The target was ribonuclease P protein component 2 from Methanococcus maripaludis, a subunit of the enzyme that trims precursor tRNAs. The site spanned a helical face and the neighbouring strands, mixing hydrophobic patches with basic side chains.

Target sequence: MLKTLPPTLREKKRYVALEIIYEMELSQKDVISVVRNALLNYSGVLGCSRTNPWLIDYGHPYGILRISREEVDTLRSSLSLMGEHKKKPINIRIIGISNSVKHIREKFLHVPHEPYYKVIQKLKRKGPKK

The binder was an antibody Fv, with heavy (HC) and light (LC) chains each numbered sequentially. Residues without a chain label belong to the target.

Starting design: VH: QVQLQESGPGLVKPSETLSLTCTVSGFSVSDDDLHWVRQAPGKGLEWLGVILDEELTFYNTPFTSRLTISVDTSKNQFSLKLSSVTAADTAVYYCARLDDNNEYHWGQGTLVTVSS VL: EIVLTQSPDFQSVTPKEKVTITCRASQSVGVFLHWYQQKPDQSPKLLIKHLSILESGIPSRFSGSGSGTDFTLTINSLEAEDAATYYCQQDHGQVITFGQGTKLEIK

Predicted starting complex, target first:
Amino acid sequence: MLKTLPPTLREKKRYVALEIIYEMELSQKDVISVVRNALLNYSGVLGCSRTNPWLIDYGHPYGILRISREEVDTLRSSLSLMGEHKKKPINIRIIGISNSVKHIREKFLHVPHEPYYKVIQKLKRKGPKK
Amino acid sequence: QVQLQESGPGLVKPSETLSLTCTVSGFSVSDDDLHWVRQAPGKGLEWLGVILDEELTFYNTPFTSRLTISVDTSKNQFSLKLSSVTAADTAVYYCARLDDNNEYHWGQGTLVTVSS
Amino acid sequence: EIVLTQSPDFQSVTPKEKVTITCRASQSVGVFLHWYQQKPDQSPKLLIKHLSILESGIPSRFSGSGSGTDFTLTINSLEAEDAATYYCQQDHGQVITFGQGTKLEIK
Repeated sequence: MLKTLPPTLREKKRYVALEIIYEMELSQKDVISVVRNALLNYSGVLGCSRTNPWLIDYGHPYGILRISREEVDTLRSSLSLMGEHKKKPINIRIIGISNSVKHIREKFLHVPHEPYYKVIQKLKRKGPKK
Repeated sequence: QVQLQESGPGLVKPSETLSLTCTVSGFSVSDDDLHWVRQAPGKGLEWLGVILDEELTFYNTPFTSRLTISVDTSKNQFSLKLSSVTAADTAVYYCARLDDNNEYHWGQGTLVTVSS
Repeated sequence: EIVLTQSPDFQSVTPKEKVTITCRASQSVGVFLHWYQQKPDQSPKLLIKHLSILESGIPSRFSGSGSGTDFTLTINSLEAEDAATYYCQQDHGQVITFGQGTKLEIK
């Protein structure tokens, strides 16, 4: 059999661990906007559609973004070309890439037993001690 | 050929649990984003939630305490359970699949009436 | 929650005319705004994805435009089969919402 499977049957997602480096904490809404605007500026509407980014977990400064398997390099380029948000310097680093959220949490974010946003929420509630 | 078909009771009593199953063919329930959407008679569309791979779920805010979406890979089905229903939950319920090309594949919908 | 407000709720239009339906988001959704058509007793049908990308098999008389919070579905030269209810939908975040719908009827 010489034909490969149709792209829709073989196409897979990738999970990307992100670290947001910015002078202040960004909200989940801001992170979504920054990433999606970076993709739009680099790859246009069609590129954003192909990438299909979805922020599935976030606790500043870390997030997990889901994208189409074939658009990892698009995401790298988009984030590397983005230099500012609201006229302040920003950098969003890709820490790791995997086809498994569990792998992302364990290997790259080191939170093996609960979603990262819950861990960050717990740390924020405790706050720094005086 | 991708097909989705909703099934379940058409009548549910108030305070009970509404339970629906979507039987799919042409893809595996483990491979794609699987959605439930409803439409009350004469009203607009309301998204209920989605289940992703690894059984990650996201629910619309009003439903977070009442809604469960799950998969049964052995039967190639996914399901919705909505607890503590009232007349406001009367609607046509749709299952839908979002593929990697951002194309939705919808079931035909099934009317569920919540009444004594 | 991102609320999508469509205008008008209802419009009666003459065939061959241009129709414009608007959708306003309570906060920015970027390009993550989509348009659906639903005819009576049918499942919704995707027309336009990601602001302006026409879905396969949809006539070129449909187009989408807008930015950020203000979006427009345009039907150039309305056909009789375009009588339906139209919804905008956003998936900017983890929660999907629909507009309340715009019903088009033919005069």

All structures and binding outcomes here were computed, not measured.

## Round 1: HC L52A

With HC L52A, predicted affinity held about level, so the baseline stayed. This CDR-H2 leucine had only brushed Ile56 and Arg66, and alanine still grazed Arg66, suggesting there was little to lose. The pose shifted, and Lys13 exchanged its salt bridge to HC Asp100 for bridges to HC Asp33 and HC Asp53.

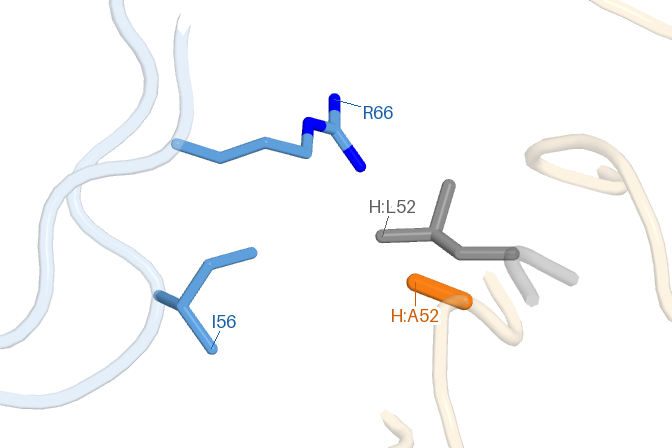
HC L52A beside Ile56 and Arg66, with the old side chain gray, the new one orange and target residues blue. Each close-up shows one of several predicted models, with close polar atoms joined by dashes; the text goes by what most predictions agree on, which may be fewer bonds.

## Round 2: LC Q94D

The LC Q94D variant's modelled grip was far looser, and it was dropped. The CDR-L3 glutamine had rested against Trp54 and Leu55, hydrogen-bonding to the Leu55 backbone. No reliable pose emerged for aspartate, whose shorter, charged side chain probably could not do the same.

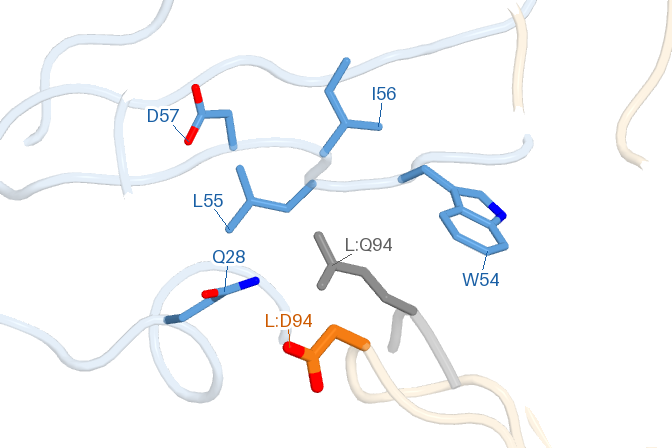
LC Q94D with Gln28, Trp54, Leu55 and Asp57.

## Round 3: LC F32W

After LC F32W, predicted binding was better than the baseline's, and the mutation was kept. Phenylalanine in CDR-L1 had lain against Arg36; the larger indole preserved that contact and also reached Cys48. The extra packing apparently outweighed losing the salt bridge between HC Asp100 and Lys13.

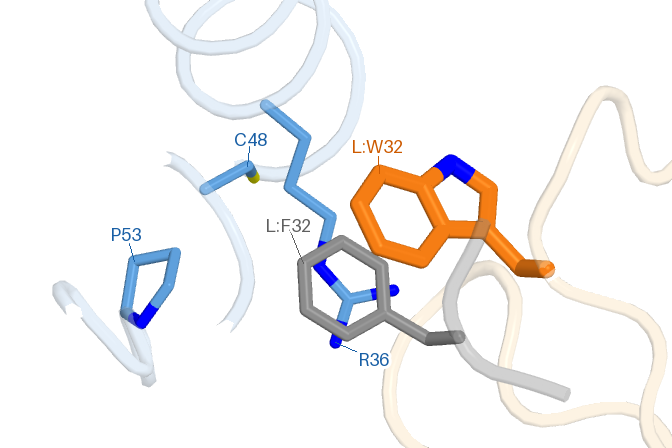
LC F32W with Arg36, Cys48 and Pro53.

## Round 4: HC D100P and LC Q94D

Combining HC D100P with LC Q94D sharply reduced computed binding, and the pair was discarded. In CDR-H3, proline traded a Lys12 salt bridge for packing against Asn52. LC Asp94 hydrogen-bonded to Gln28 but gave up Ile32, Trp54 and Leu55. Round 2 made that aspartate the likelier culprit.

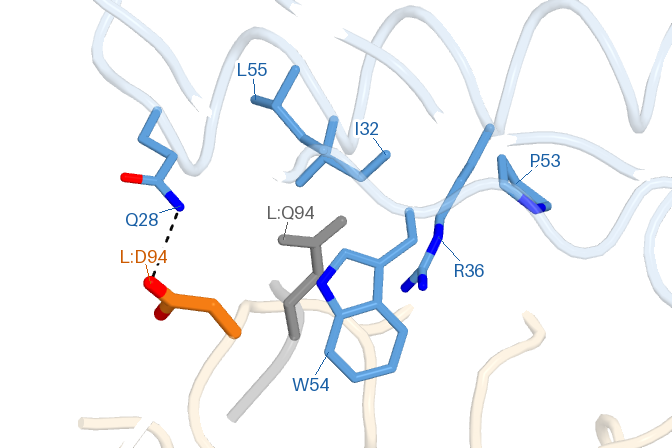
LC Q94D with Gln28, Ile32, Trp54 and Leu55.

## Round 5: LC V31L and LC H50Y

With LC V31L and LC H50Y, expected affinity held roughly steady, and neither was adopted. Leucine added Val45 to valine's Leu40 contact, while tyrosine covered Val45 and Ser49 as histidine had. Lost CDR-H3 bonds to Lys12 and Ser49 may have offset any gain.

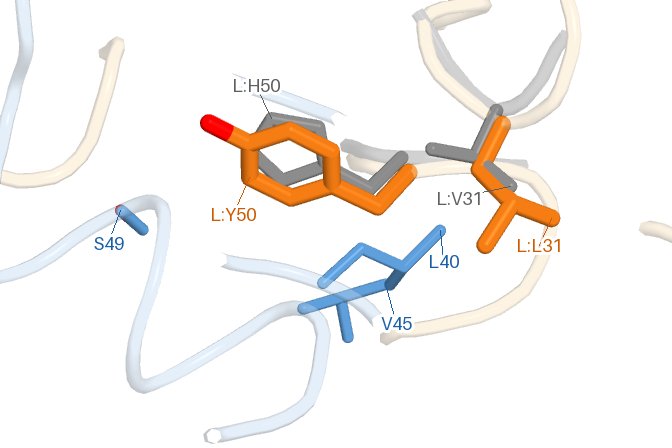
LC V31L and LC H50Y with Leu40, Val45 and Ser49.

## Round 6: HC D100P and LC H92Y

The variant carrying HC D100P and LC H92Y had a tighter predicted grip and became the baseline. Histidine had only skimmed Ser33 and Arg36; tyrosine packed against both, hydrogen-bonding to Ser33 and, through its backbone, to Arg36. Proline again swapped Lys12 for Asn52, and the pose shifted. Tyrosine's closer fit was a plausible cause, but neither mutation was tested alone.

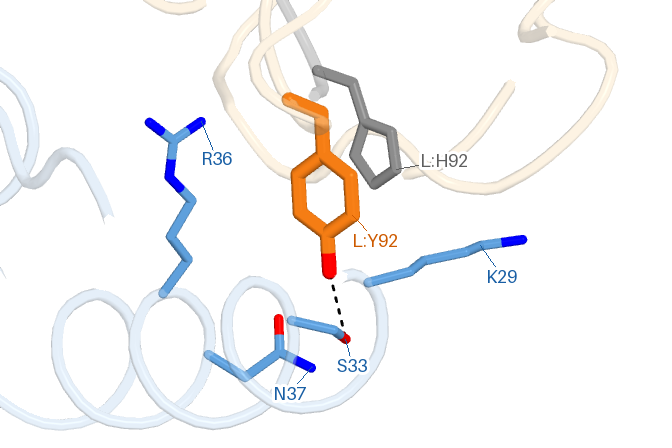
LC H92Y with Lys29, Ser33, Arg36 and Asn37.

## Round 7: LC Q94D

Modelled binding after LC Q94D was worse than that of the new baseline, which stood. Glutamine's packing against Ile32, Trp54 and Leu55, and its bond to the Leu55 backbone, gave way to glancing contacts. A carboxylate seemed poorly suited to this largely nonpolar patch.

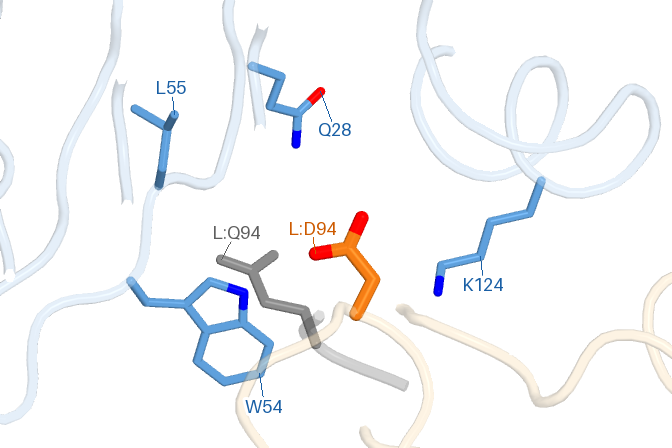
LC Q94D with Gln28, Trp54, Leu55 and Lys124, the old binder superimposed on the new pose.

## Round 8: LC H50Q and LC Q94W

Together, LC H50Q and LC Q94W greatly reduced predicted binding and were rejected. They removed the CDR-L2 histidine bonded to Ser49 and the glutamine bonded to Leu55. Tryptophan may have been too bulky, but without a trustworthy pose the cause remained open.

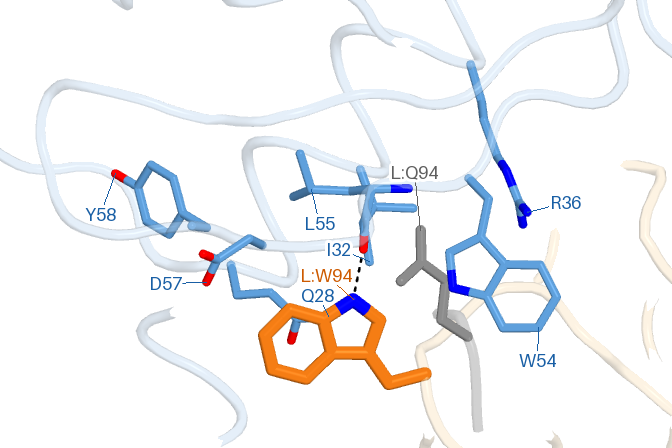
LC Q94W with Ile32, Arg36, Trp54 and Leu55.

## Round 9: HC E55G

As a result of HC E55G, computed affinity rose slightly, and glycine was carried forward. Neither residue at this CDR-H2 position touched the target consistently, so the contacts did not explain the gain.

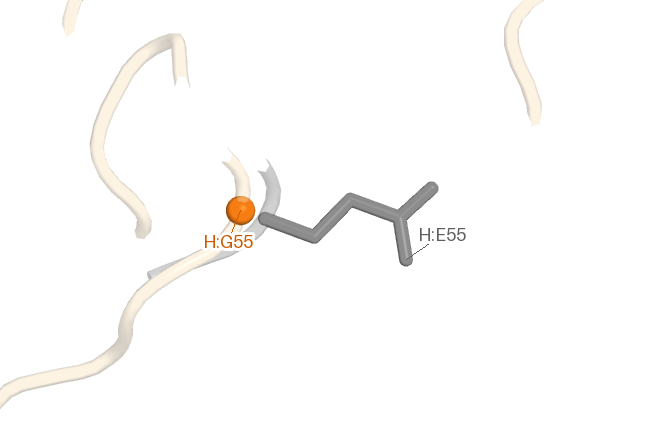
HC E55G, with no target residue near enough to draw.

## Round 10: HC L98N and LC G93L

With HC L98N and LC G93L, the modelled grip was tighter, and both joined the baseline. HC position 98 made no lasting contact before or after. The CDR-L3 glycine had merely grazed Ile32, whereas leucine lay across Lys29 and Ser33, one helical turn apart. Covering that surface could have helped, though the two effects were not separated.

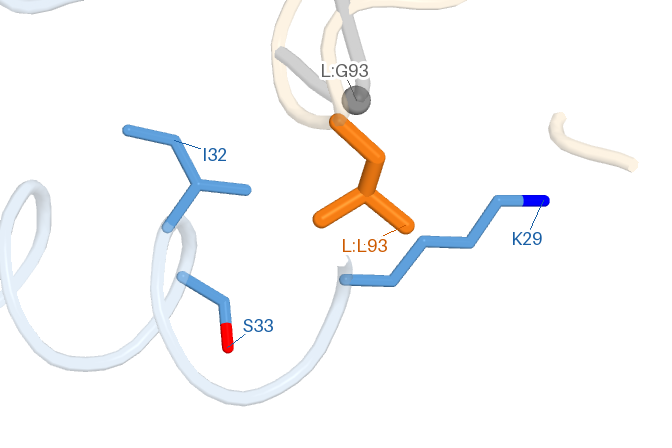
LC G93L with Lys29, Ile32 and Ser33.

## Round 11: HC L56N and LC D91Y

After HC L56N and LC D91Y, predicted binding was on par with the baseline, which stayed. Asparagine replaced leucine's packing against Ile56 with a hydrogen bond to that residue's backbone, and also engaged Tyr117. LC Tyr91 kept its main-chain bond to Arg36 and added packing there and against Trp54. The contacts did not explain why these additions brought no benefit.

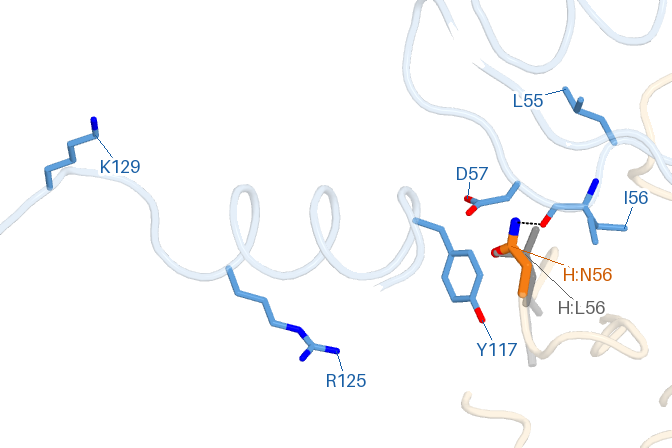
HC L56N with Ile56, Asp57 and Tyr117.

## Round 12: LC H50M and LC L93H

Pairing LC H50M with LC L93H reduced expected binding, and neither was kept. Methionine lost histidine's hydrogen bond to Ser49 and made only light contact. LC His93 still met Lys29 but hydrogen-bonded to Ser33 instead of packing against it. Either change could have been responsible.

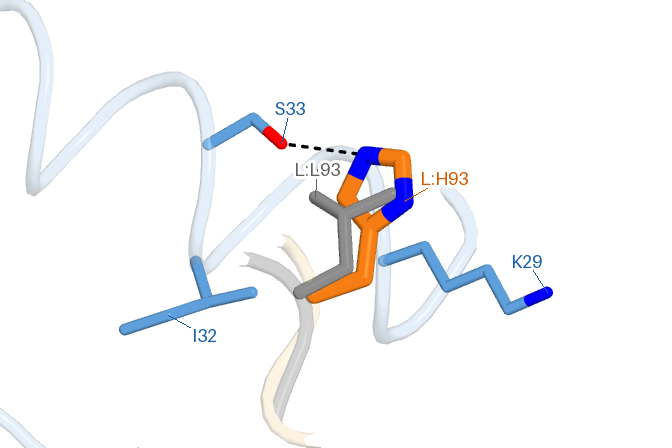
LC L93H with Lys29, Ile32 and Ser33.

## Round 13: LC Q94I

As a result of LC Q94I, predicted affinity fell steeply, so glutamine stayed. Isoleucine's side chain could not bond to the Leu55 backbone, and in a shifted pose it scarcely reached Ile32, Trp54 or Leu55. Hydrophobicity alone was apparently insufficient here.

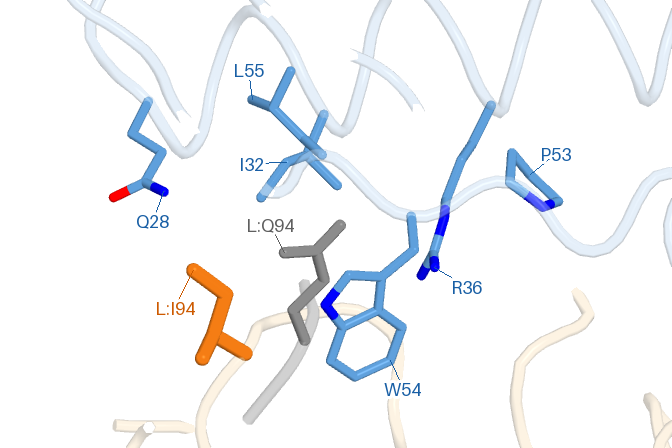
LC Q94I with Gln28, Ile32, Trp54 and Leu55.

## Round 14: LC W32H and LC L93T

The variant with LC W32H and LC L93T had a far looser computed grip and was set aside. Histidine retained Arg36 but lost Cys48, while threonine retained Lys29 but lost Ser33. Both smaller, more polar residues covered less of the helical face, a likely cost that could not be divided between them.

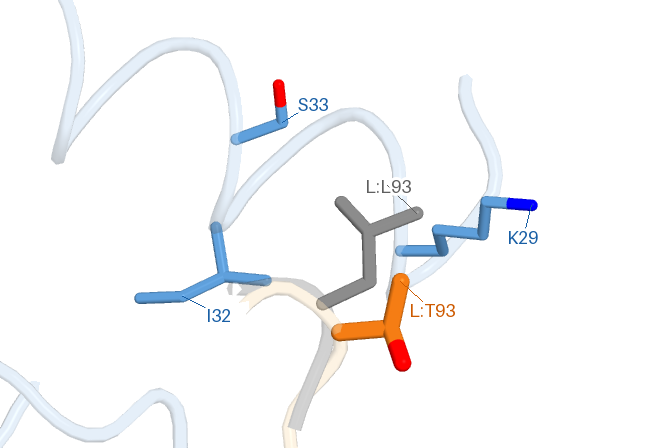
LC L93T with Lys29, Ile32 and Ser33.

## Round 15: HC N102G and LC Q94N

Predicted binding after HC N102G and LC Q94N was worse than the baseline's, and both were dropped. Glycine gave up only faint contacts with Ser49 and Asn52. LC Asn94 kept Ile32, Trp54 and the Leu55 backbone bond, and added a bond to Arg36, but no longer packed against Leu55. That hinted that length mattered as well as the amide, although glycine might also have loosened CDR-H3.

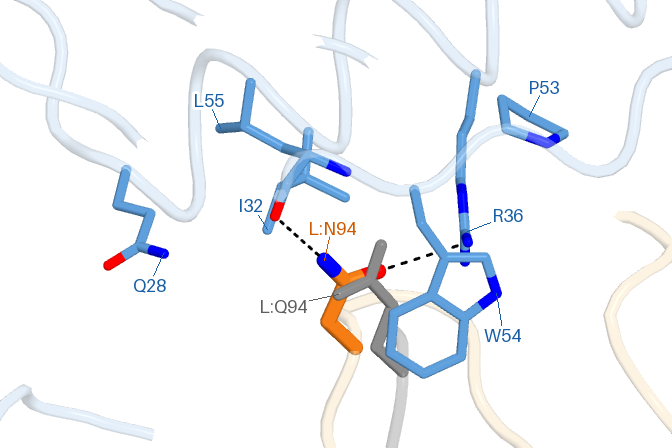
LC Q94N with Ile32, Arg36, Trp54 and Leu55.

## Round 16: LC W32F and LC Q94D

LC W32F with LC Q94D severely reduced modelled binding, leaving the baseline unchanged. No dependable pose was available to inspect. The pair removed both the indole that reached Cys48 and the glutamine that held Leu55, and rounds 2 and 3 suggested that each loss hurt.

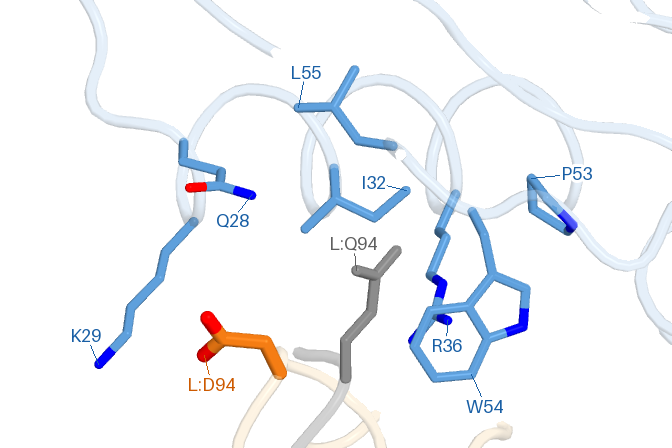
LC Q94D with Gln28, Ile32, Trp54 and Leu55.

## What the predictions favored

The best design came from round 10, with predicted binding far better than at the start. It carried HC E55G, L98N and D100P, and LC F32W, H92Y and G93L.

Final design: VH: QVQLQESGPGLVKPSETLSLTCTVSGFSVSDDDLHWVRQAPGKGLEWLGVILDEGLTFYNTPFTSRLTISVDTSKNQFSLKLSSVTAADTAVYYCARNDPNNEYHWGQGTLVTVSS VL: EIVLTQSPDFQSVTPKEKVTITCRASQSVGVWLHWYQQKPDQSPKLLIKHLSILESGIPSRFSGSGSGTDFTLTINSLEAEDAATYYCQQDYLQVITFGQGTKLEIK

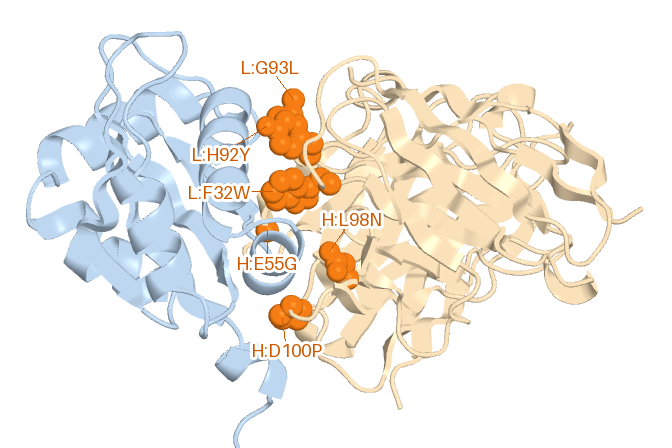
The final complex, with the target pale blue, the binder pale orange and side chains changed from the start as orange spheres.

The clearest predicted preference was for LC Gln94, whose amide reached the Leu55 backbone while its side chain packed against Ile32, Trp54 and Leu55. On the helical face, the predictions favored large side chains: LC Trp32 against Arg36 and Cys48 and, with support only from paired mutations, LC Tyr92 over Ser33 and Arg36 and LC Leu93 over Lys29 and Ser33. LC Val31 and LC Ile53 covered the hydrophobic patch around Val45. LC His50 bonded to Ser49, where tyrosine also seemed tolerated.

The heavy chain addressed the strands, with acidic HC Asp33 and HC Asp53 pairing with Arg66, the latter also with Lys13, though neither was varied. HC Leu52 and HC Leu56 lay against Ile56 but appeared replaceable when tested.

The predictions argued most strongly against replacing LC Gln94: every variant with aspartate, isoleucine, tryptophan or asparagine there fared worse. More tentatively, they disfavored smaller, more polar residues at LC positions 32 and 93, and giving up the aromatic ring at LC position 50.